User: The target is 7,8-dihydroneopterin aldolase.

Target sequence: MKDQIVIRGLELFTQIGVPAEERAEVQKVRVHLTLEVNRFPEVDGIEGTVDYKAVADRVREAAAEKERQLIETLAQDLAALVLGEFEVSKVRVEIEKFILPETDWVGVILERSSSKIN

Starting binder: GNSSSSNSIEVEDKNGNEKKITAAKLIEGYYIYRTAEEEGDDEETAYEKIKEWLSRKGFKKLKLTDEQLKEIVKLGERAIRRVNRADRRRRRQ

Computed backbone of the complex, before any changes:
């Protein structure tokens, strides 16, 4: 099944960058998450679905928790977090960084799936 | 103009050493408070959530007064505004 929960434009505040002087200062990045679930619940209640607010909160906390050099590393960490802590079969992570003059942003996109043995 | 050095809070870590709360942690403290407020929590509950989070990050929970917690939230909001201004300047160069 291909039901998806989407979080677009989530602003995270993180210390990131290859040069140490860049990494010393907190930067804003924007994240877009697409969470693939098996199927939306038939019963109207939070217990049967992935709580997108909880996902956003955990992602924000993880971004603030440590320094990283690469936005690729942040994207990989966020994908692993989502797959490991939530009932998500596949996650697409897009990160935008606002560092390059005369651009809107530079960024990375990755996709990771949960490996399940049933 | 830059903000003064009073834009930080020193607290005791789990080993008893004085440590400064980083801008990233101040910002997260602000978001914890705002999230609790949006969920209908009272101020006391919001502060307890910030204390618990800082304890997980190695800060001594019992050293935080209500005045310090209010300052964490204020400084976190100010740090967000500073980051947004710096971001706008870089993108317009």
């Amino acid at each position: 099944m291909k039901d998806q929960i989407v979080i677009r434009g989530l602003e995270l505040f993180t210390q990131i960058g290859v040069p140490a002087e860049e990494r010393a200062e907190v930067q804003k990045v924007r994240v877009h998450l697409t969470l693939e679930v098996n199927r939306f619940p038939e019963v109207d209640g939070i217990e049967g679905t992935v709580d997108y607010k909880a996902v956003a909160d955990r992602v924000r906390e993880a971004a603030a928790e440590k320094e990283r050099q690469l936005i690729e590393t942040l994207a990989q960490d966020l994908a692993a977090l989502v797959l490991g802590e939530f009932e998500v079969s596949k996650v697409r992570v897009e990160i935008e960084k606002f560092i390059l003059p005369e651009t809107d942003w530079v960024g990375v996109i990755l996709e990771r799936s949960s490996s399940k043995i049933n | 103009g830059n903000s003064s050095s009073s834009n930080s809070i020193e607290v005791e870590d789990k080993n008893g050493n004085e440590k400064k709360i980083t801008a990233a942690k101040l910002i997260e403290g602000y978001y914890i408070y705002r999230t609790a407020e949006e969920e209908g929590d009272d101020e006391e509950t919001a502060y307890e959530k910030i204390k618990e989070w800082l304890s997980r990050k190695g800060f001594k929970k019992l050293k935080l007064t209500d005045e310090q917690l209010k300052e964490i939230v204020k400084l976190g909001e100010r740090a967000i505004r500073r980051v947004n201004r710096a971001d706008r300047r870089r993108r317009r160069q």

Advisor: The structures and binding outcomes here are computational estimates, and none has been measured.

User: What does T35Q/D87L do to the starting binder?

Advisor: The modelled interface is about as good as before. Binder Q35 gains a hydrogen bond to target K53, while L87 rests on target K28 in place of the aspartate's contact with F98. Binder V83 loses target Q27, so gains and losses may cancel. The starting binder remains the parent sequence.

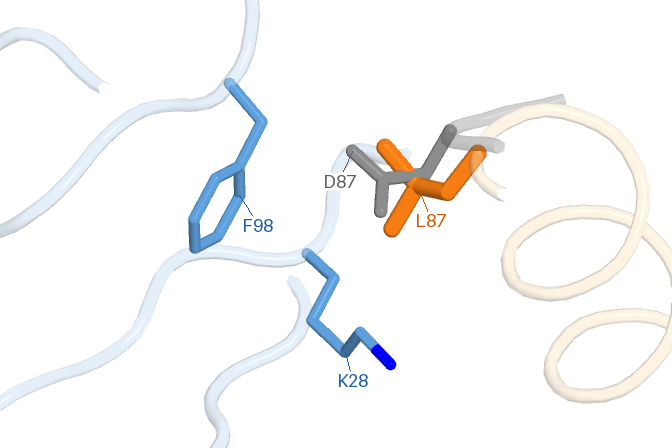
D87L is shown near target K28 and F98, with the old side chain gray, the new one orange and target residues blue. Only one of the repeated predictions is pictured each time, with dashes for its possible hydrogen bonds; a bond that most other predictions lack is treated as absent in the text.

User: What about A23Y/W53H/R91M?

Advisor: This mutant is predicted to bind more weakly and is dropped. It cannot be placed reliably on the target, so its contacts offer no explanation. In the parent sequence, binder A23 grazes target V26, W53 hydrogen-bonds to target E61, and R91 lies against target F98. Any of the three swaps could be responsible.

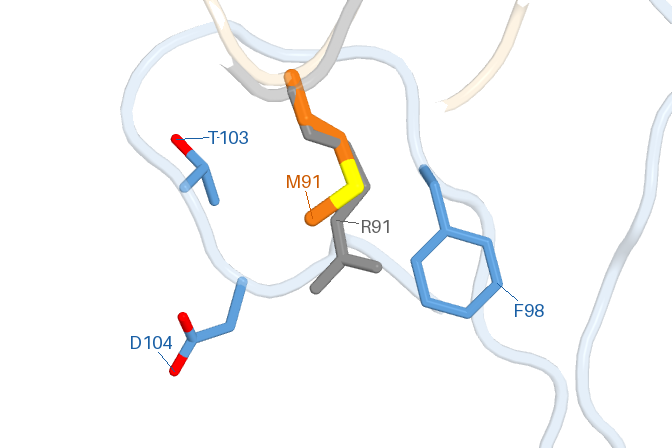
R91M is shown with target F98, T103 and D104.

User: And A24Y/Y31F/D87S?

Advisor: It is inferior by the score, with no dependable binding geometry, and the parent sequence stays. Binder A24 sits near target Q15, V26 and A64, where a tyrosine might not fit. But the mutant also alters Y31, which meets target F13 and R60, and D87, which meets target F98, so crowding is only a guess.

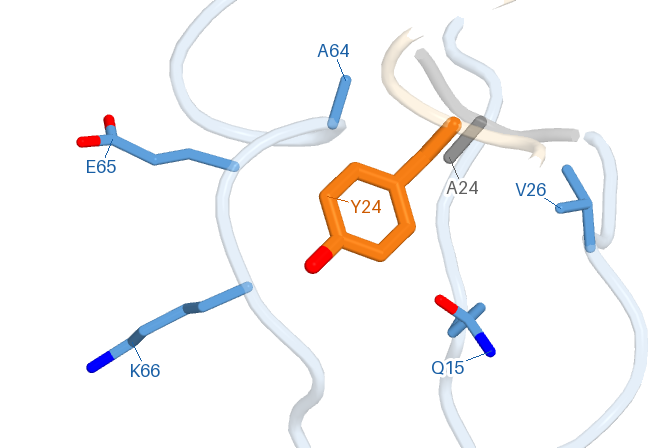
A24Y is shown among target Q15, V26, A64, E65 and K66.

User: How does E28L fare on its own?

Advisor: The modelled interface improves. In the binder's first helix, E28 lies against target R60 and E61; leucine keeps both contacts and adds A64. It probably suits the nonpolar stems of those long side chains and alanine's methyl group, and it removes a negative charge beside target E61. E28L enters the parent sequence.

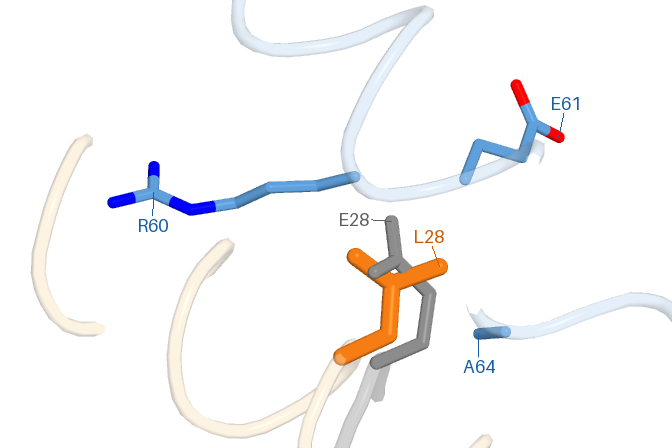
E28L is shown against target R60, E61 and A64.

User: What happens with A23I/L28M/V83S?

Advisor: These swaps are predicted to weaken binding and are discarded. Binder I23 sits more firmly on target V26, and M28 keeps leucine's partners. In the third helix, S83 still meets target F13 and hydrogen-bonds to the backbone of target K28, but gives up valine's packing against V26, Q27 and K28. That lost nonpolar cover is a plausible cause, though it is not isolated.

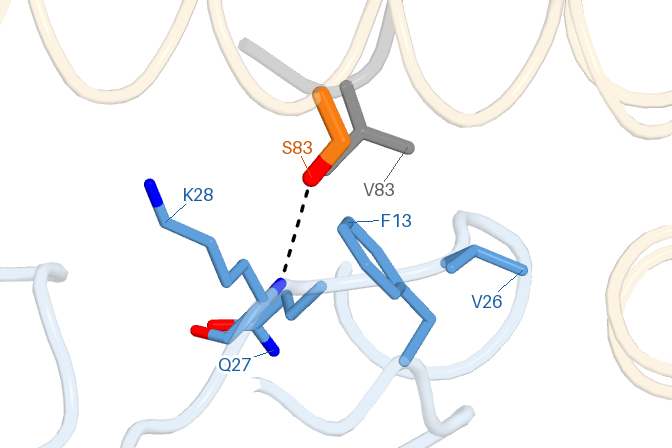
V83S is shown with target F13, V26, Q27 and K28.

User: What comes of I27A/N84D?

Advisor: The mutant is superior by the score and becomes the parent sequence. Binder A27 still touches target F13, while D84 loses asparagine's hydrogen bond to target K28. The gains lie elsewhere: the backbones of binder A23 and A24 hydrogen-bond to target Q15, and A24 meets T14. A smaller residue at 27 may let the first helix settle closer, even as binder Y31 and V83 leave F13, but either swap could contribute.

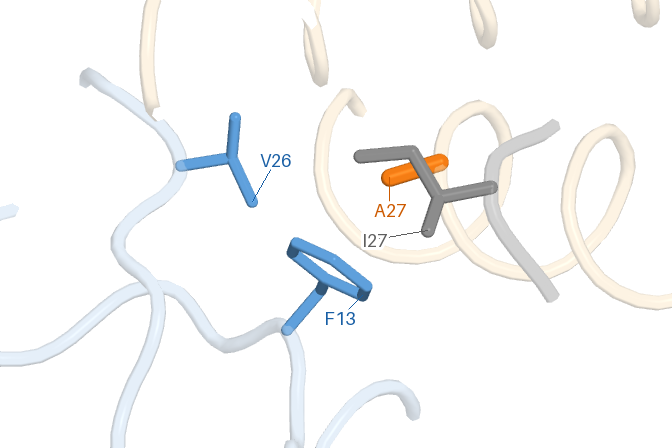
I27A is shown beside target F13 and V26.

User: How about K57Q/A79I?

Advisor: Predicted binding is essentially unchanged, so neither swap is kept. Binder Q57 removes a positive charge near target R58 but loosens the contact with E65. I79 reaches target V26 better than alanine does, and salt bridges form to target E25 and K28. The first helix meanwhile loses contacts with target F13, T14 and Q15, perhaps offsetting the gains.

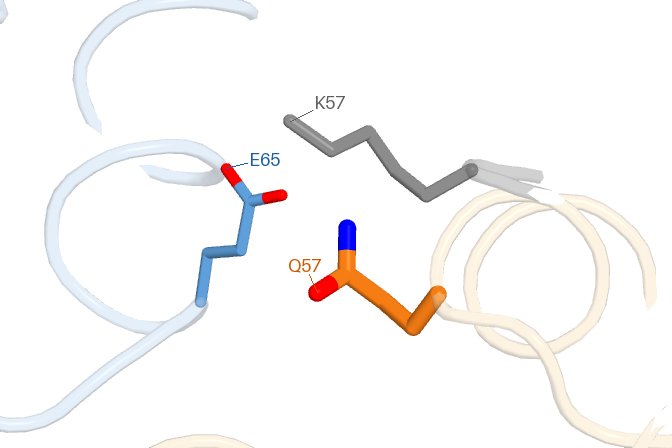
K57Q is shown near target E65, with the old binder laid onto the new pose.

User: What is the outcome for K25Y/L28K/R90Y?

Advisor: The modelled interface deteriorates sharply, and the parent sequence stands. Binder K28 loses leucine's hold on target R60, E61 and A64, and Y31 loses its hydrogen bond to R60. Y25 leans on target A64 and E65, which lysine only skims, while Y90 engages the target's F98–D104 loop much as arginine does. A lysine replacing a useful nonpolar contact beside an arginine is a likely culprit, but the tyrosines are not cleared.

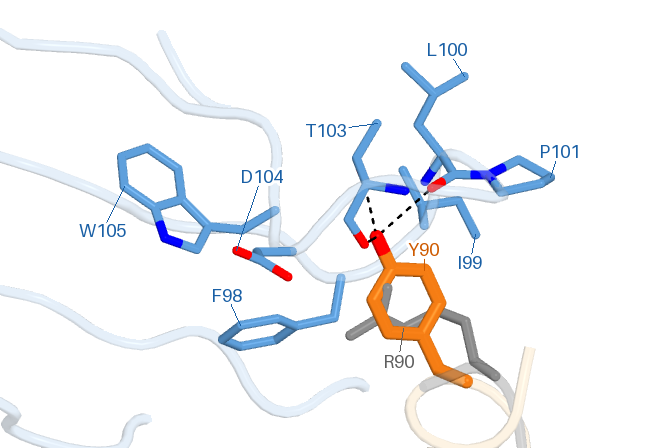
R90Y is shown along the target loop from F98 to W105.

User: And K25P/A27V?

Advisor: This pair is predicted to weaken binding greatly and is set aside. Binder P25 only brushes target Q15 and A64, while V27 adds target V26 to its F13 contact. The hydrogen bonds from binder A24 to target Q15 and from Y31 to target R60 disappear. Proline's rigid backbone or valine's extra bulk could be shifting the first helix.

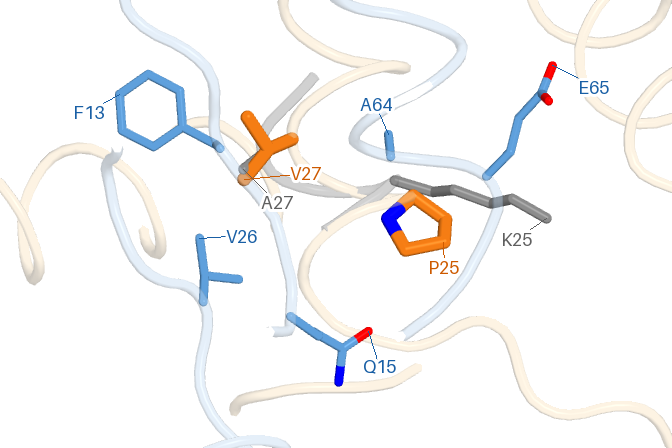
A27V and K25P are shown with target F13, Q15, V26, A64 and E65.

User: Does I80V alone change anything?

Advisor: The modelled interface holds level. Both side chains touch target F13 from the binder's third helix, so isoleucine's extra carbon seems dispensable. Binder R90 loses hydrogen bonds to the backbone of target L100 and T103 without evident cost. The parent sequence keeps I80.

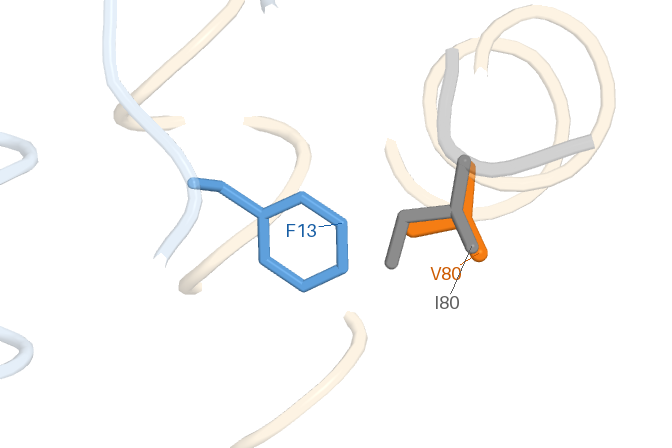
I80V is shown next to target F13.

User: What about D87L by itself?

Advisor: It is comparable by the score and is not adopted. Binder D87 has only slight contact with target F98, whereas leucine lies against both F98 and K28. Binder R82 also gains a salt bridge to target E25. Leucine suits an aromatic ring and a lysine stem, yet added contacts need not improve a prediction.

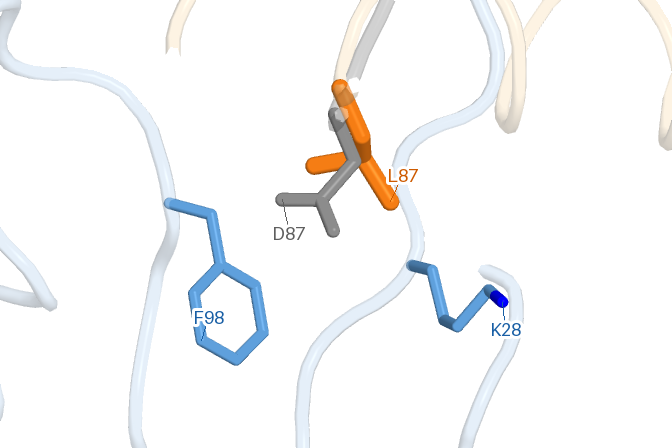
D87L is shown with target K28 and F98.

User: How does W53Y/K57N do?

Advisor: It is predicted to bind more tightly, and both swaps join the parent sequence. In the binder's second helix, Y53 keeps tryptophan's contact with target E61. N57 gives up lysine's contact with target E65 and just reaches E61, but removes a positive charge near target R58. Binder R82 again pairs with target E25. Less repulsion might help, although the earlier mutant containing K57Q removes the same charge without benefit, so the contacts leave the gain partly unexplained.

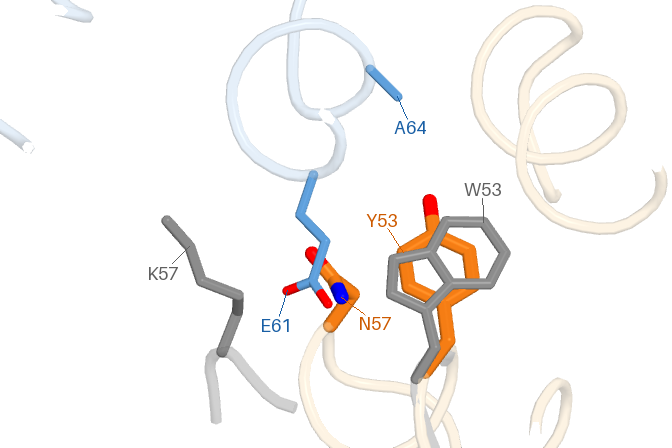
K57N and W53Y are shown near target E61 and A64, with the old binder laid onto the new pose.

User: What follows from A23G/K25Q/D87L?

Advisor: The modelled interface improves, making this the new parent sequence. Binder G23 hydrogen-bonds through its backbone to target Q15, which alanine only grazes in the previous model. Q25 stays against target A64 and E65, though without lysine's hydrogen bond, and L87 covers target K28 and F98. Binder T22 now bonds to the backbone of target A64, A24 reaches target F13, and N57 bonds to target E61. Since D87L alone makes little difference in an earlier parent, a closer fit at the start of the first helix is the likelier reason.

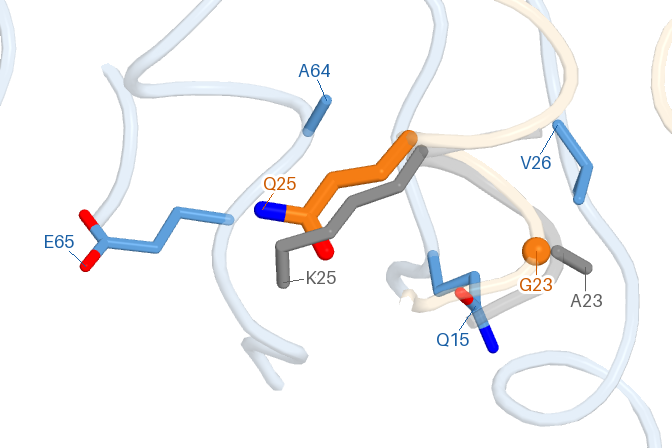
K25Q and A23G are shown with target Q15, V26, A64 and E65.

User: And A24Q/L87M?

Advisor: The mutant is inferior by the score and goes no further. Binder M87 keeps leucine's partners. Q24 adds hydrogen bonds to target T14 and the backbone of Q15, A64 and K66, but loses alanine's contact with F13. Its neighbours T22 and G23 also lose their hydrogen bonds to the target. The longer side chain may win its own bonds by displacing the helix tip.

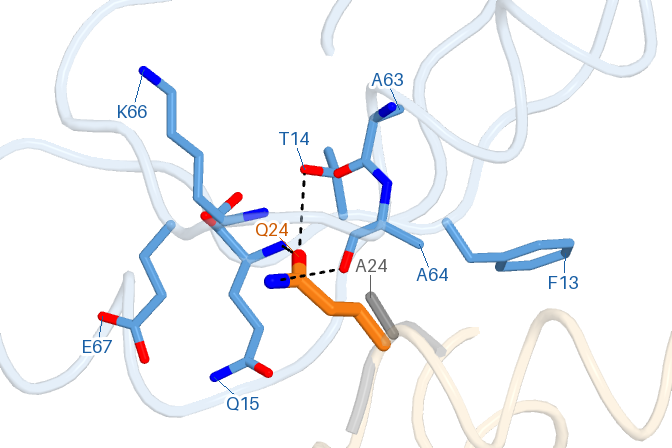
A24Q is shown among target F13, T14, Q15, A63, A64, K66 and E67.

User: What does I80V/A86K/R90Y give?

Advisor: These swaps are predicted to strengthen binding, and all are carried forward. Binder V80 keeps target F13. Where A86 makes no lasting contact, lysine forms a salt bridge with target E25 and a hydrogen bond to the backbone of V26. R90 rests only on target I99 in this parent, whereas tyrosine spreads over F98, I99, L100 and D104 and hydrogen-bonds to L100 and T103. With I80V neutral earlier, K86 and Y90 probably supply the gain, in unknown shares.

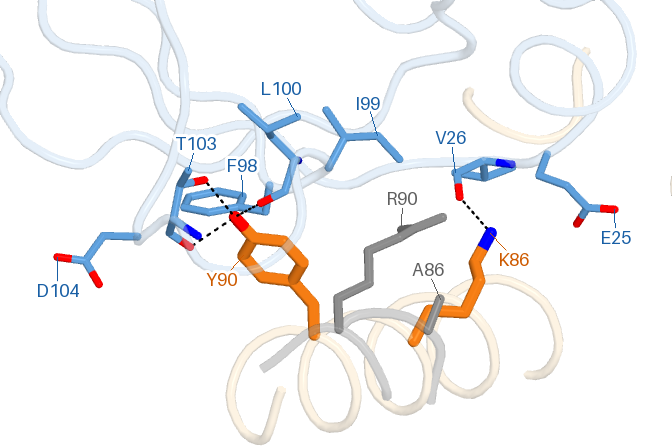
R90Y and A86K are shown with target E25, V26 and the loop from F98 to D104.

User: What about T22S/Y53F/K60S?

Advisor: There is no appreciable change in predicted binding, and the parent sequence is retained. Binder S22 keeps threonine's hydrogen bond to the backbone of target A64. F53 meets target E61 as tyrosine does, suggesting that the ring's hydroxyl is unnecessary. Binder position 60, in a loop, has no persistent partner either way.

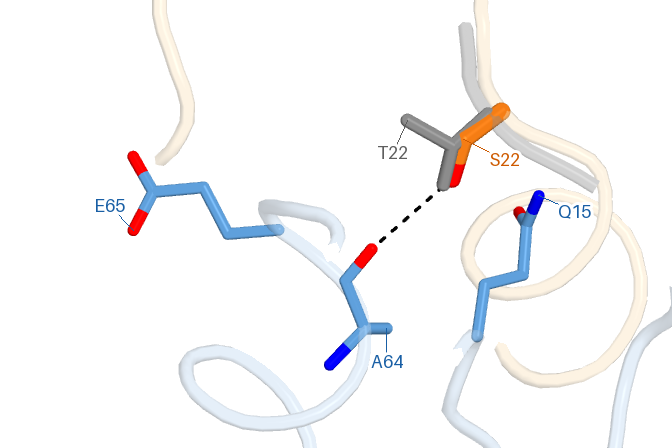
T22S is shown near target Q15, A64 and E65.

User: How does Y31N/R82W/Y90M turn out?

Advisor: The modelled interface deteriorates, so these swaps are left behind. Binder N31 touches target F13 but loses tyrosine's packing and hydrogen bond with R60. W82 cannot replace arginine's salt bridge to target E25. M90 keeps target F98 and I99 but none of tyrosine's hydrogen bonds to the loop. Each swap removes a polar link, and any could account for the decline.

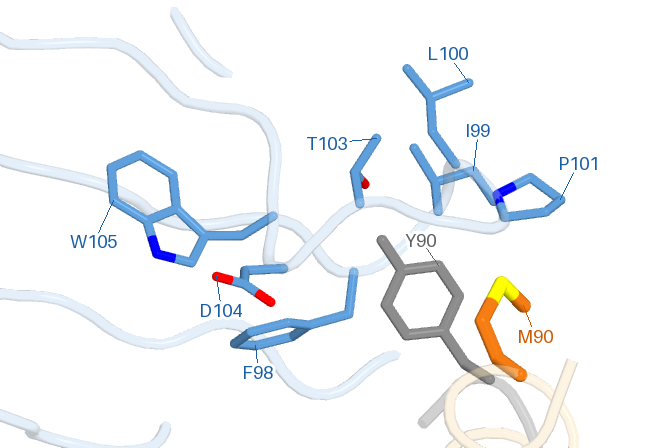
Y90M is shown along the target loop from F98 to W105.

User: And K19H/Q25Y?

Advisor: This mutant is predicted to bind much more weakly and is not kept. Binder position 19, in a strand, makes no sustained target contact with either residue. Y25 meets target A64 and E65 as glutamine does, but the hydrogen bonds from binder T22 to target A64 and from G23 to target Q15 vanish. The bulky ring may unseat the helix tip, which fits the earlier setback involving K25Y, though an effect of H19 on the fold is possible.

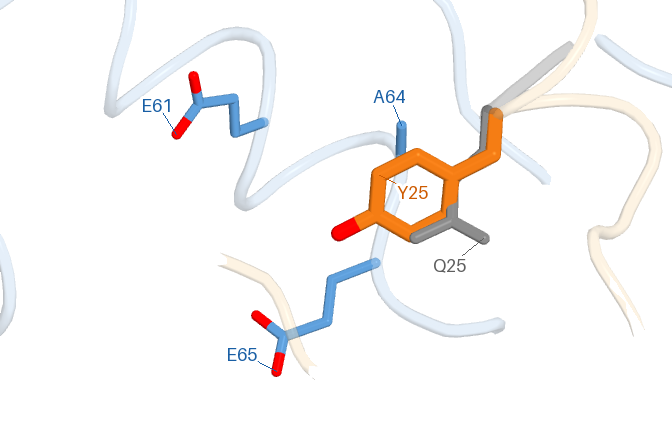
Q25Y is shown with target E61, A64 and E65.

User: Which design is best overall, and what does this target want from a binder?

Advisor: The best is the parent sequence reached with I80V/A86K/R90Y. It is far superior to the start by the score, and its interface is predicted with confidence.

Final binder: GNSSSSNSIEVEDKNGNEKKITGAQLALGYYIYRTAEEEGDDEETAYEKIKEYLSRNGFKKLKLTDEQLKEIVKLGERAVRRVDRKLRRYRRQ

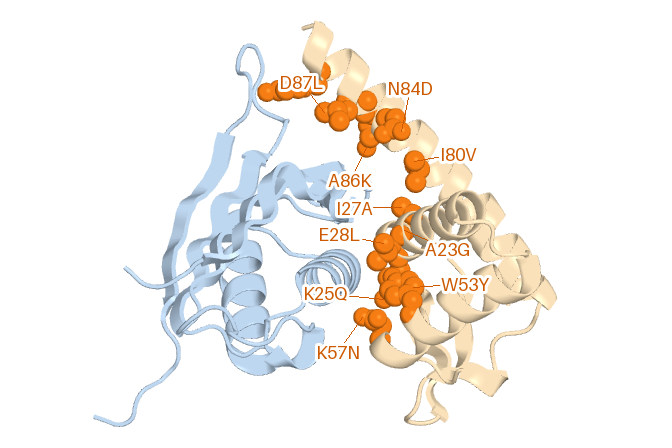
The whole final complex is shown with the target pale blue, the binder pale orange and the side chains that differ from the start as orange spheres.

The predictions favor a close fit between the start of the binder's first helix and target F13, T14, Q15 and A64. That means threonine or serine at binder 22, small residues at 23, 24 and 27, and glutamine at 25. Along the target's helix, they favor leucine at binder 28, the clearest single gain, and tyrosine at 31 against target R60. An aromatic ring at binder 53, with R56 and N57, surrounds target E61.

On the binder's third helix, the predictions favor nonpolar side chains at 80 and 83 against target F13 and V26–K28, and positive charges at 82 and 86 for target E25. Binder D84 pairs with target K28 in the final model, and L87 is tolerated beside target F98. Tyrosine at binder 90 offers the target's F98–D104 loop both a flat surface and hydrogen bonds.

The predictions disfavor mutants with larger residues at binder 23, 24 or 27, tyrosine or proline at 25, lysine at 28 or serine at 83, and the mutant that strips the polar links at 31, 82 and 90. These warnings come from combined swaps, so each is tentative, but a recurring one is to avoid extra bulk that costs the first helix its hydrogen bonds to target Q15 and A64.